# Reading a nanobody interface, one swap at a time

The target is a cyanophage baseplate Pam3 plug gp18 domain-containing protein from Acetobacteraceae, possibly a single domain of it.

Target sequence: MIQIPLIPTPSQTMNVVLNQQSYRLDLYQRSTGLYLNLWRNSAMIVSGALCQNKNPIIHASYLGIGGDLLFIDTLGNDDPRYDGLGSRFILVFIAAGEKQ

Starting nanobody, numbered sequentially along the chain: QVKLEESGGGLVQAGGSLRLSCAASGRTLSNLAMGWFRQTPGKERELVAAINTSTGLTHYADSVKGRFTISRDNAKSTVYLQMNSLKPEDTAVYYCAANDLFSLTPYWGPGTQVTVSS

The predicted pose of the binder on its target:
């Protein structure tokens, strides 16, 4: 399990290494929730996924990643919101061989 | 084994200040999400503030932004909640909570009473 460092802003983009591969990750807050894009090189492999507590983000959208991304509310049971990123709400990558 | 113990609660007049402490025993303050919840009779616990003990990043409930500050002293294994400009609505039992970010194991303190008189 790998924790992806986040900052508490309404919008952020970062490069992340997941299973030895580089991806670009966008997070952006809307009135309806926090949303995630995932890019492999110039291709968007996950587009506008709604981020929910303990709900896998990728599923079968891109099997080449070899795992999934998951938000955790560490202190409650709410869906993530930008102002709690990196403290209350954490983003983790769980490799396909790990139990969850 | 991690034990959390709150202190610093009490009676204060509206507009006053209190500082709550949450001492953690049994480990260092690393890789924890720690925070404060409060509960009034007949209501569910609500999050007040949270801190990532490794990064120092914080989160606050809207009702306390600008009035409350969460901080940490890793050398003392202690997290603080500085409560300023207190209102009668802040009256509650305040609970310290933690989650081990490696094992995702939650811990709770027994709580401390804060009473704000008008």
């Amino acid at each position: 399990m790998i924790q992806i460092p986040l900052i508490p802003t309404p919008s952020q983009t970062m490069n992340v290494v997941l299973n030895q591969q580089s991806y670009r990750l966008d997070l952006y807050q809307r009135s309806t929730g926090l949303y995630l894009n995932l890019w492999r090189n110039s291709a968007m492999i996950v587009s506008g996924a709604l981020c929910q507590n303990k709900n896998p983000i990728i599923h079968a959208s891109y099997l080449g990643i070899g795992g999934d991304l998951l938000f955790i509310d560490t202190l409650g049971n709410d869906d993530p919101r930008y102002d709690g990123l990196g403290s209350r709400f954490i983003l983790v990558f769980i490799a396909a061989g790990e139990k969850q | 084994q991690v034990k959390l113990e709150e202190s610093g609660g009490g009676l204060v007049q509206a507009g006053g200040s209190l500082r709550l402490s949450c001492a953690a025993s049994g480990r260092t303050l690393s890789n924890l999400a720690m925070g404060w919840f409060r509960q009034t009779p007949g209501k569910e616990r609500e999050l007040v503030a949270a801190i990532n003990t490794s990064t120092g990043l914080t989160h606050y409930a809207d009702s306390v932004k600008g009035r409350f500050t969460i901080s940490r002293d890793n050398a003392k294994s202690t997290v603080y909640l500085q409560m300023n400009s207190l209102k009668p609505e802040d009256t509650a039992v305040y609970y310290c909570a933690a989650n081990d970010l490696f094992s995702l194991t939650p811990y709770w303190g027994p709580g401390t009473q804060v009473t704000v008189s008008s």

Every structure and binding outcome described here comes from computational prediction, not measurement.

## The loops around the target's Thr74

Is a binder carrying Asn52His, Asn99Tyr, Leu101Phe and Leu104Glu worse than the start? Yes, it is predicted to be far worse. In the starting binder, Asn52 in CDR2 and Asn99 in CDR3 hydrogen-bond to the target's backbone at Gly86 and Thr74, respectively, while Leu101 lies against its Thr74 and Ile90. The variant has no reliable placement, and no single swap can be blamed.

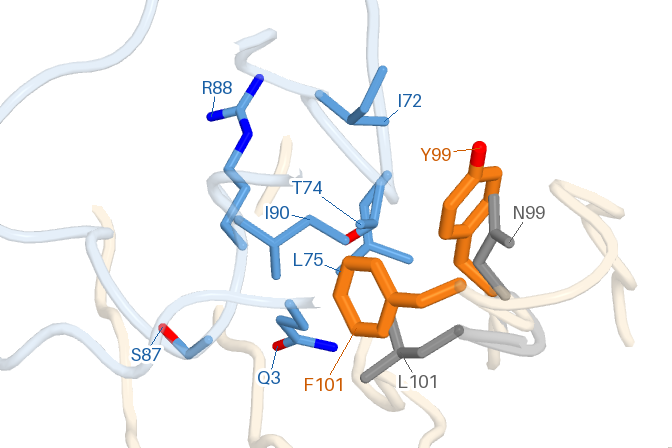
Leu101Phe and Asn99Tyr, overlaid on the earlier pose near target Thr74, Leu75 and Ile90, with old side chains gray, new ones orange and target residues blue. The close-ups each come from a single predicted structure, whose polar contacts are dashed; a bond that most other predictions lack is treated as absent in the text.

Does the binder attach better after the CDR3 swaps Leu101Gly, Ser103Thr, Thr105Tyr and Pro106Leu? No, it is predicted to attach far less well, with no dependable pose. Only Leu101 had steady target contacts, so losing its side chain is a plausible, unproven cause.

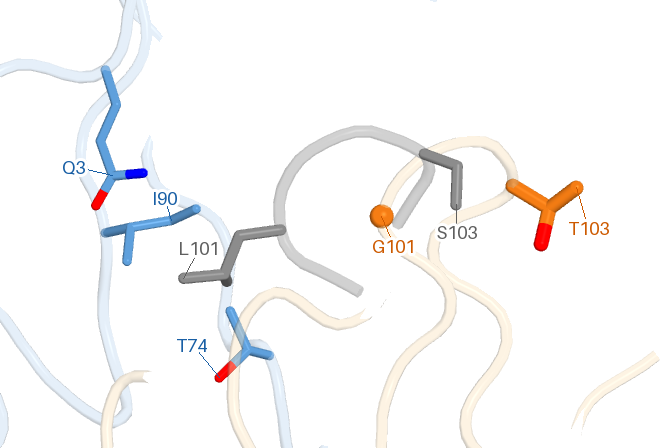
Leu101Gly and Ser103Thr, with target Gln3, Thr74 and Ile90.

Should you expect Gly35Lys, Ala50Leu, Thr55Lys and Asn99Ser to boost binding? No, expect a steep decline, with the binder's placement uncertain. Gly35 and Ala50 graze the target's Leu75, where larger side chains may not fit. Thr55 skirts its Gly86, and serine may be too short to reproduce Asn99's hydrogen bond.

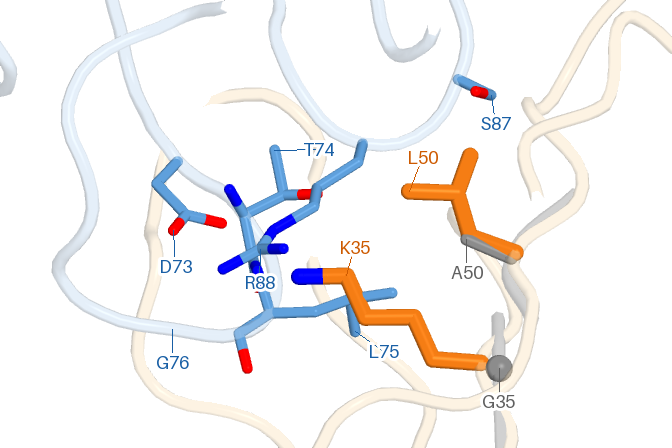
Ala50Leu and Gly35Lys, overlaid on the earlier pose near target Leu75, Ser87 and Arg88.

Does Leu101Ile alone leave binding intact, or change it? The prediction changes greatly, for the worse, and no convincing pose emerges. Isoleucine is as hydrophobic as leucine but branches closer to the backbone. This suggests that shape matters for the fit against the target's Thr74 and Ile90, or for the loop itself.

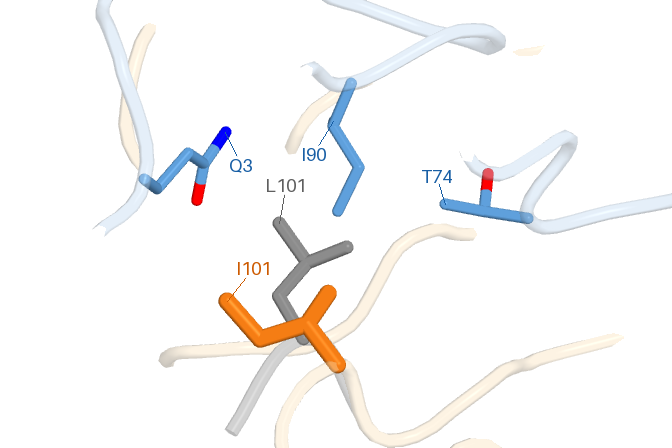
Leu101Ile, with target Gln3, Thr74 and Ile90.

## CDR2 and the target surface from Leu75 to Arg88

How does a variant with Ile51Thr, His59Tyr, Leu101Ser and Phe102Trp compare with the best design so far? Its predicted affinity falls far short, and its position is unresolved. The binder's His59 in CDR2 hydrogen-bonds to the backbone of target Asp83 and rests against Gly84 and Arg88. Replacing it or Leu101 could explain the loss, whereas Ile51 and Phe102 make only faint contact.

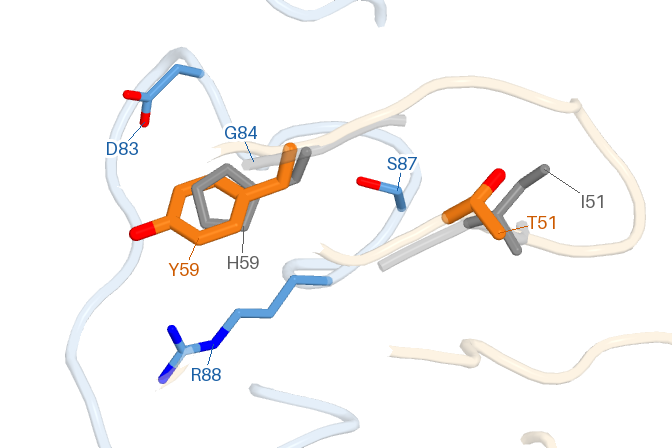
His59Tyr and Ile51Thr, with target Asp83, Gly84, Ser87 and Arg88.

Is Ala50Ser positive, negative or null for affinity? Negative, most likely, though less severely than the preceding steps. This CDR2 alanine brushes the target's Leu75, Ser87 and Arg88. The serine variant cannot be placed with confidence, perhaps because its hydroxyl is crowded or buried without a partner.

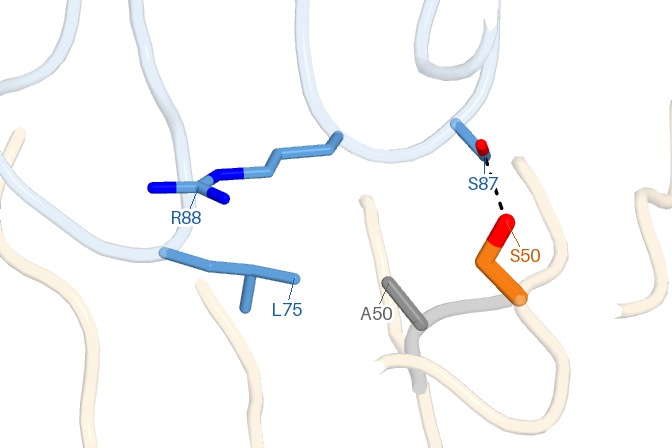
Ala50Ser, with target Leu75, Ser87 and Arg88.

Is the binder worse with Ala50Phe, Ile51Lys, Leu101Gln and Leu104Thr? Yes, it is predicted to be much worse and finds no clear pose. A large ring replaces the alanine near the target's Leu75, while the other positions trade hydrophobic side chains for polar ones. Their effects cannot be separated.

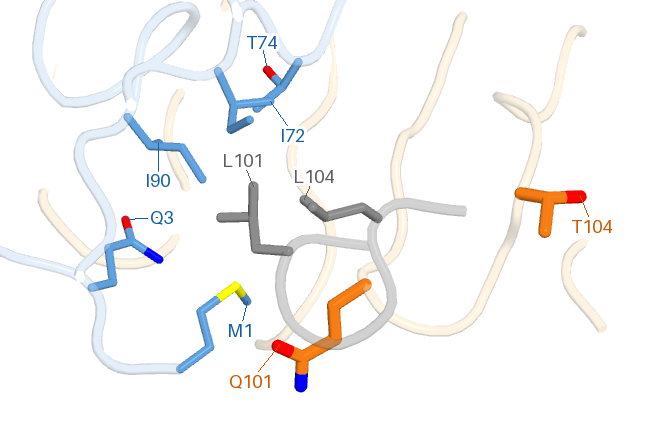
Leu101Gln and Leu104Thr, overlaid on the earlier pose near target Met1, Ile72, Thr74 and Ile90.

Does Gly35Asp help the binder attach? No, modelled attachment is far weaker and the pose is in doubt. This CDR1 glycine sits just within reach of the target's Leu75. Aspartate, like the earlier lysine, adds bulk and charge, and either could be costly beside a hydrophobic side chain.

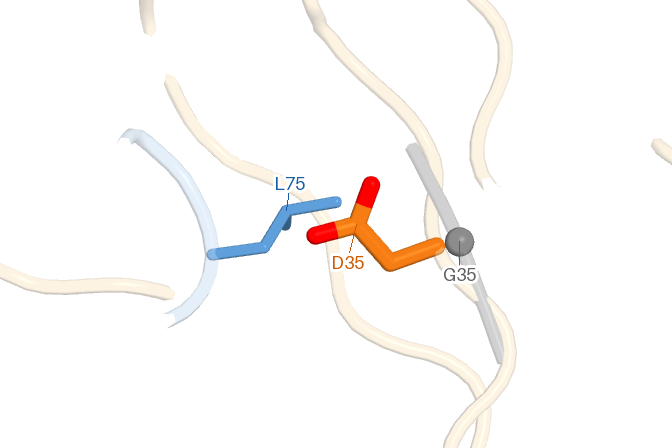
Gly35Asp, overlaid on the earlier pose beside target Leu75.

Should you expect a boost from Ala33Pro, Asn52Thr, Thr58Ser and His59Asn? No, expect a large decline, with no settled placement. The binder's Ala33 lies against target Thr74, and Thr58 only skims Asp83 and Ser87. Both Asn52 and His59, the CDR2 residues bonded to the target's backbone, are replaced, which may be the main cost.

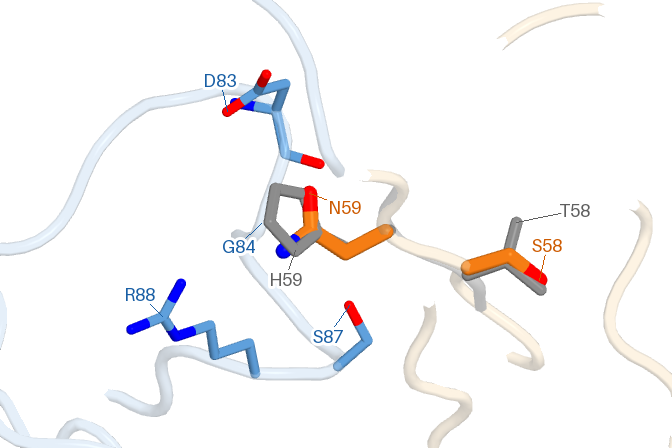
His59Asn and Thr58Ser, overlaid on the earlier pose near target Asp83, Gly84, Ser87 and Arg88.

## CDR3 and the target's hydrophobic side chains

Does Ala98Val preserve binding or alter it? It alters predicted binding sharply, for the worse. Ala98, at the base of CDR3, lightly touches the target's Leu75. With valine there is no trustworthy pose, which hints that even a small hydrophobic addition lacks room.

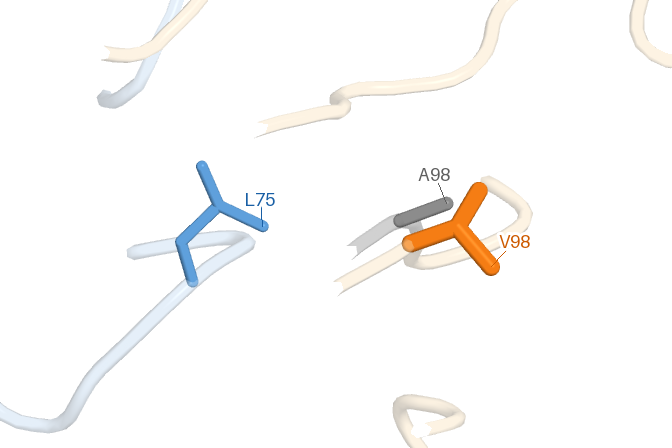
Ala98Val, beside target Leu75.

How does Leu104Phe compare with the best design so far? It falls short in predicted affinity. The binder's Leu104 grazes target Ile72 and Ile90, and a larger ring could in principle reach further. Yet the pose becomes uncertain, and the contacts do not explain why.

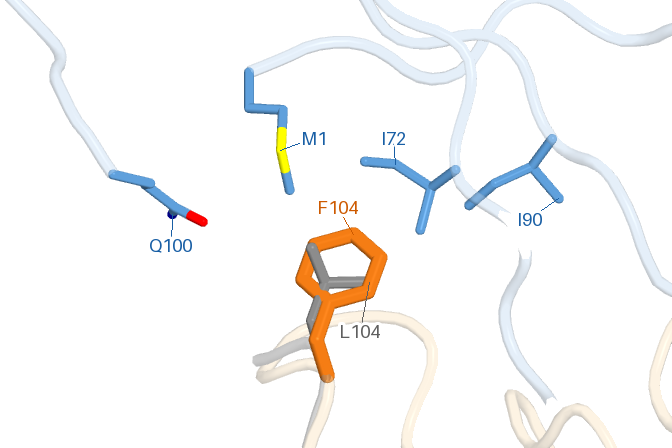
Leu104Phe, with target Met1, Ile72, Ile90 and Gln100.

## Where CDR1 and CDR2 meet the target

Would you rate Ala33Asp positive, negative or null? Strongly negative, most likely. The CDR1 alanine's methyl group rests on the target's Thr74, whereas the aspartate variant has no credible pose. Burying a charge here would probably strip away its water with little in return.

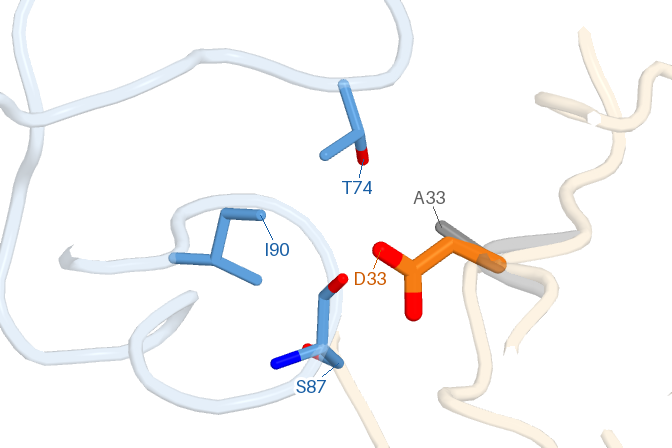
Ala33Asp, overlaid on the earlier pose near target Thr74, Ser87 and Ile90.

Is Leu57Ser worse at binding than the best design so far? Yes, far worse by prediction, with no firm placement. This CDR2 leucine covers the target's Pro8 and Gly86. A short, polar serine presumably cannot supply that nonpolar contact.

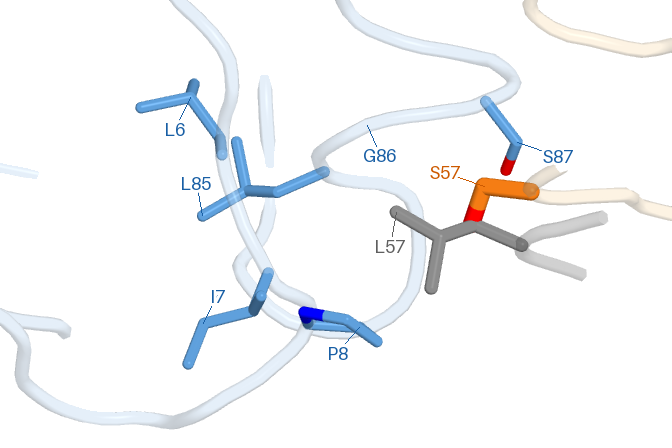
Leu57Ser, with target Leu6, Pro8, Gly86 and Ser87.

Does the binder attach better after Ala33Ile? Yes, it is predicted to attach better, and this becomes the best design so far. Alanine reached only the target's Thr74, while isoleucine also meets Leu75 and Ser87. Elsewhere, the binder's Leu104 gains packing against target Met1, and Leu101 loses its packing against Thr74. Set beside aspartate, this suggests a space at position 33 that suits nonpolar bulk.

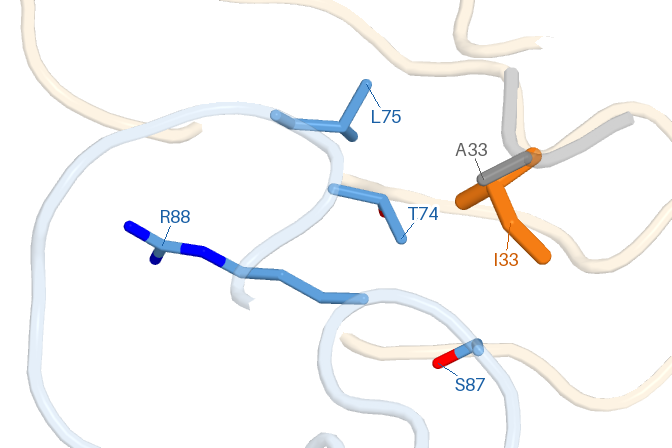
Ala33Ile, with target Thr74, Leu75, Ser87 and Arg88.

## The edges of the interface

Should you expect Thr28Ala, Thr53Gly, Ser54Gly and Pro106Leu to boost binding? Yes, a large boost is likely, and all four join Ile33 in the best design so far. Positions 28 in CDR1 and 53 and 54 in CDR2 have no steady target contact before or after. Pro106, which by now brushes the target's Thr74, gives way to a leucine that also brushes Leu75.

Such light contacts hardly explain the gain. Adding glycines and removing a proline might let the loops settle better, but no swap can be credited alone. Pro106Leu also appeared in a far worse variant, so company evidently matters.

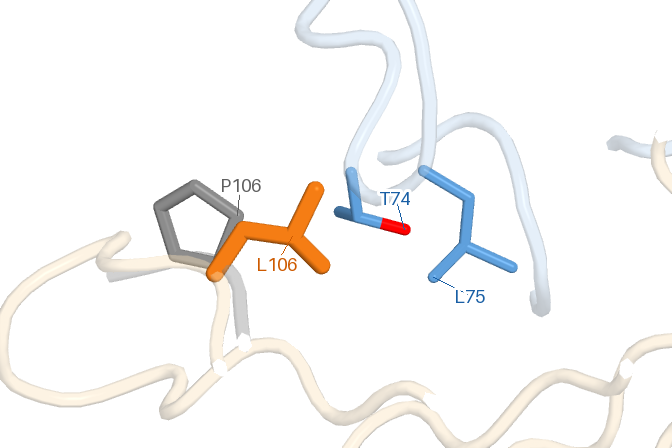
Pro106Leu, with target Thr74 and Leu75.

Does Ser103Thr leave binding intact, or change it? It leaves predicted binding about the same and is not carried forward. Neither side chain at this CDR3 position touches the target steadily, so the extra methyl probably has little to act on.

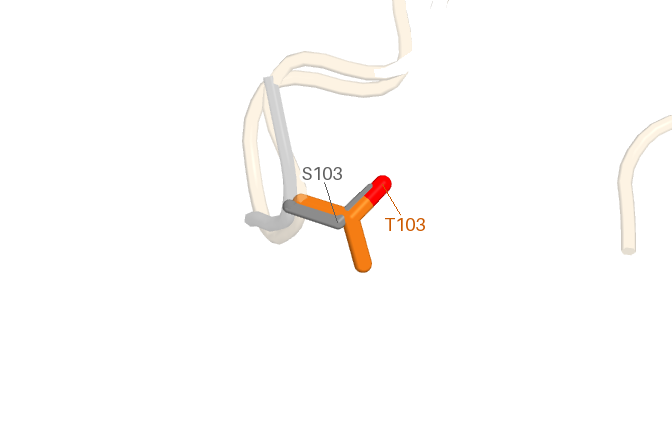
Ser103Thr, with no target residue close enough to draw.

How does Met34Val compare with the best design so far? It matches closely in predicted affinity, and methionine stays. Both residues at this CDR1 position only graze the target's Leu75, so the side chain probably contributes little directly.

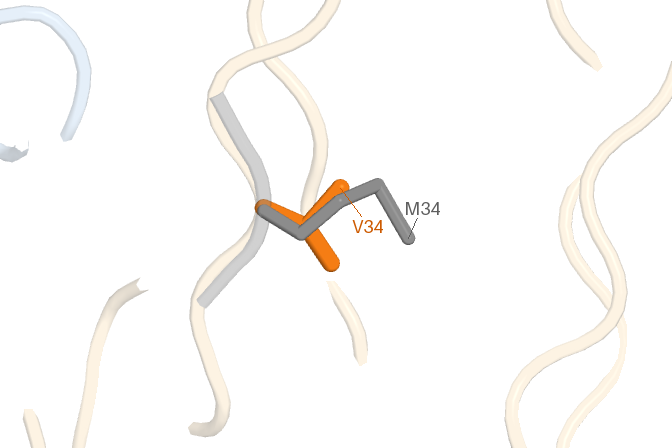
Met34Val, with no target residue near enough to appear.

## What this target wants from a binder

The best design overall carries Thr28Ala, Ala33Ile, Thr53Gly, Ser54Gly and Pro106Leu. It is predicted to bind far better than the start, with a confidently modelled interface.

Final sequence: QVKLEESGGGLVQAGGSLRLSCAASGRALSNLIMGWFRQTPGKERELVAAINGGTGLTHYADSVKGRFTISRDNAKSTVYLQMNSLKPEDTAVYYCAANDLFSLTLYWGPGTQVTVSS

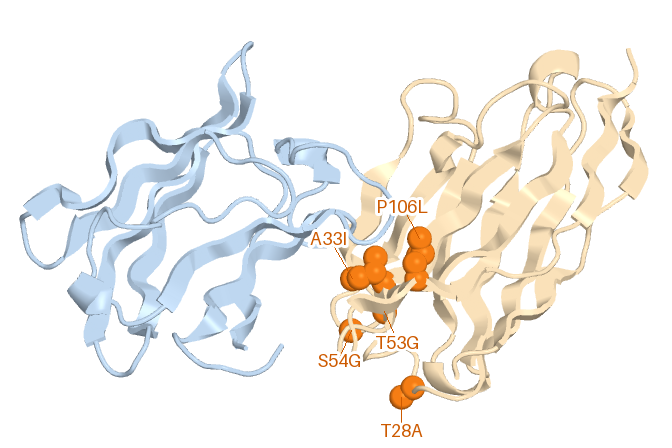
The final complex, with the target pale blue, the binder pale orange and side chains that differ from the start as orange spheres.

The predictions favor hydrophobic side chains of the right shape. The binder's Ile33 covers target Thr74, Leu75 and Ser87, its Leu57 covers Pro8 and Gly86, and its Leu104 meets Met1 and Ile72. Framework residues Phe37 and Leu47 rest on target Leu75 and Arg88, respectively.

They also favor keeping the polar side chains that hydrogen-bond to the target's backbone: Asn52 to Gly86, His59 to Asp83 and Asn99 to Thr74. These were only replaced in combinations, so their individual worth is uncertain. Leucine is the safest choice at 101, although its contacts fade in the improved designs.

Near the target's Leu75, the predictions favor leaving the binder's Gly35, Ala50 and Ala98 small, and keeping Ala28, Gly53, Gly54 and Leu106 together as a set. Conservative swaps at binder positions 34 and 103 appear tolerated. The changes to avoid are a charge at 33 or 35, a hydroxyl or extra bulk at 50, a short polar residue at 57, early branching at 98 or 101, and an aromatic ring at 104.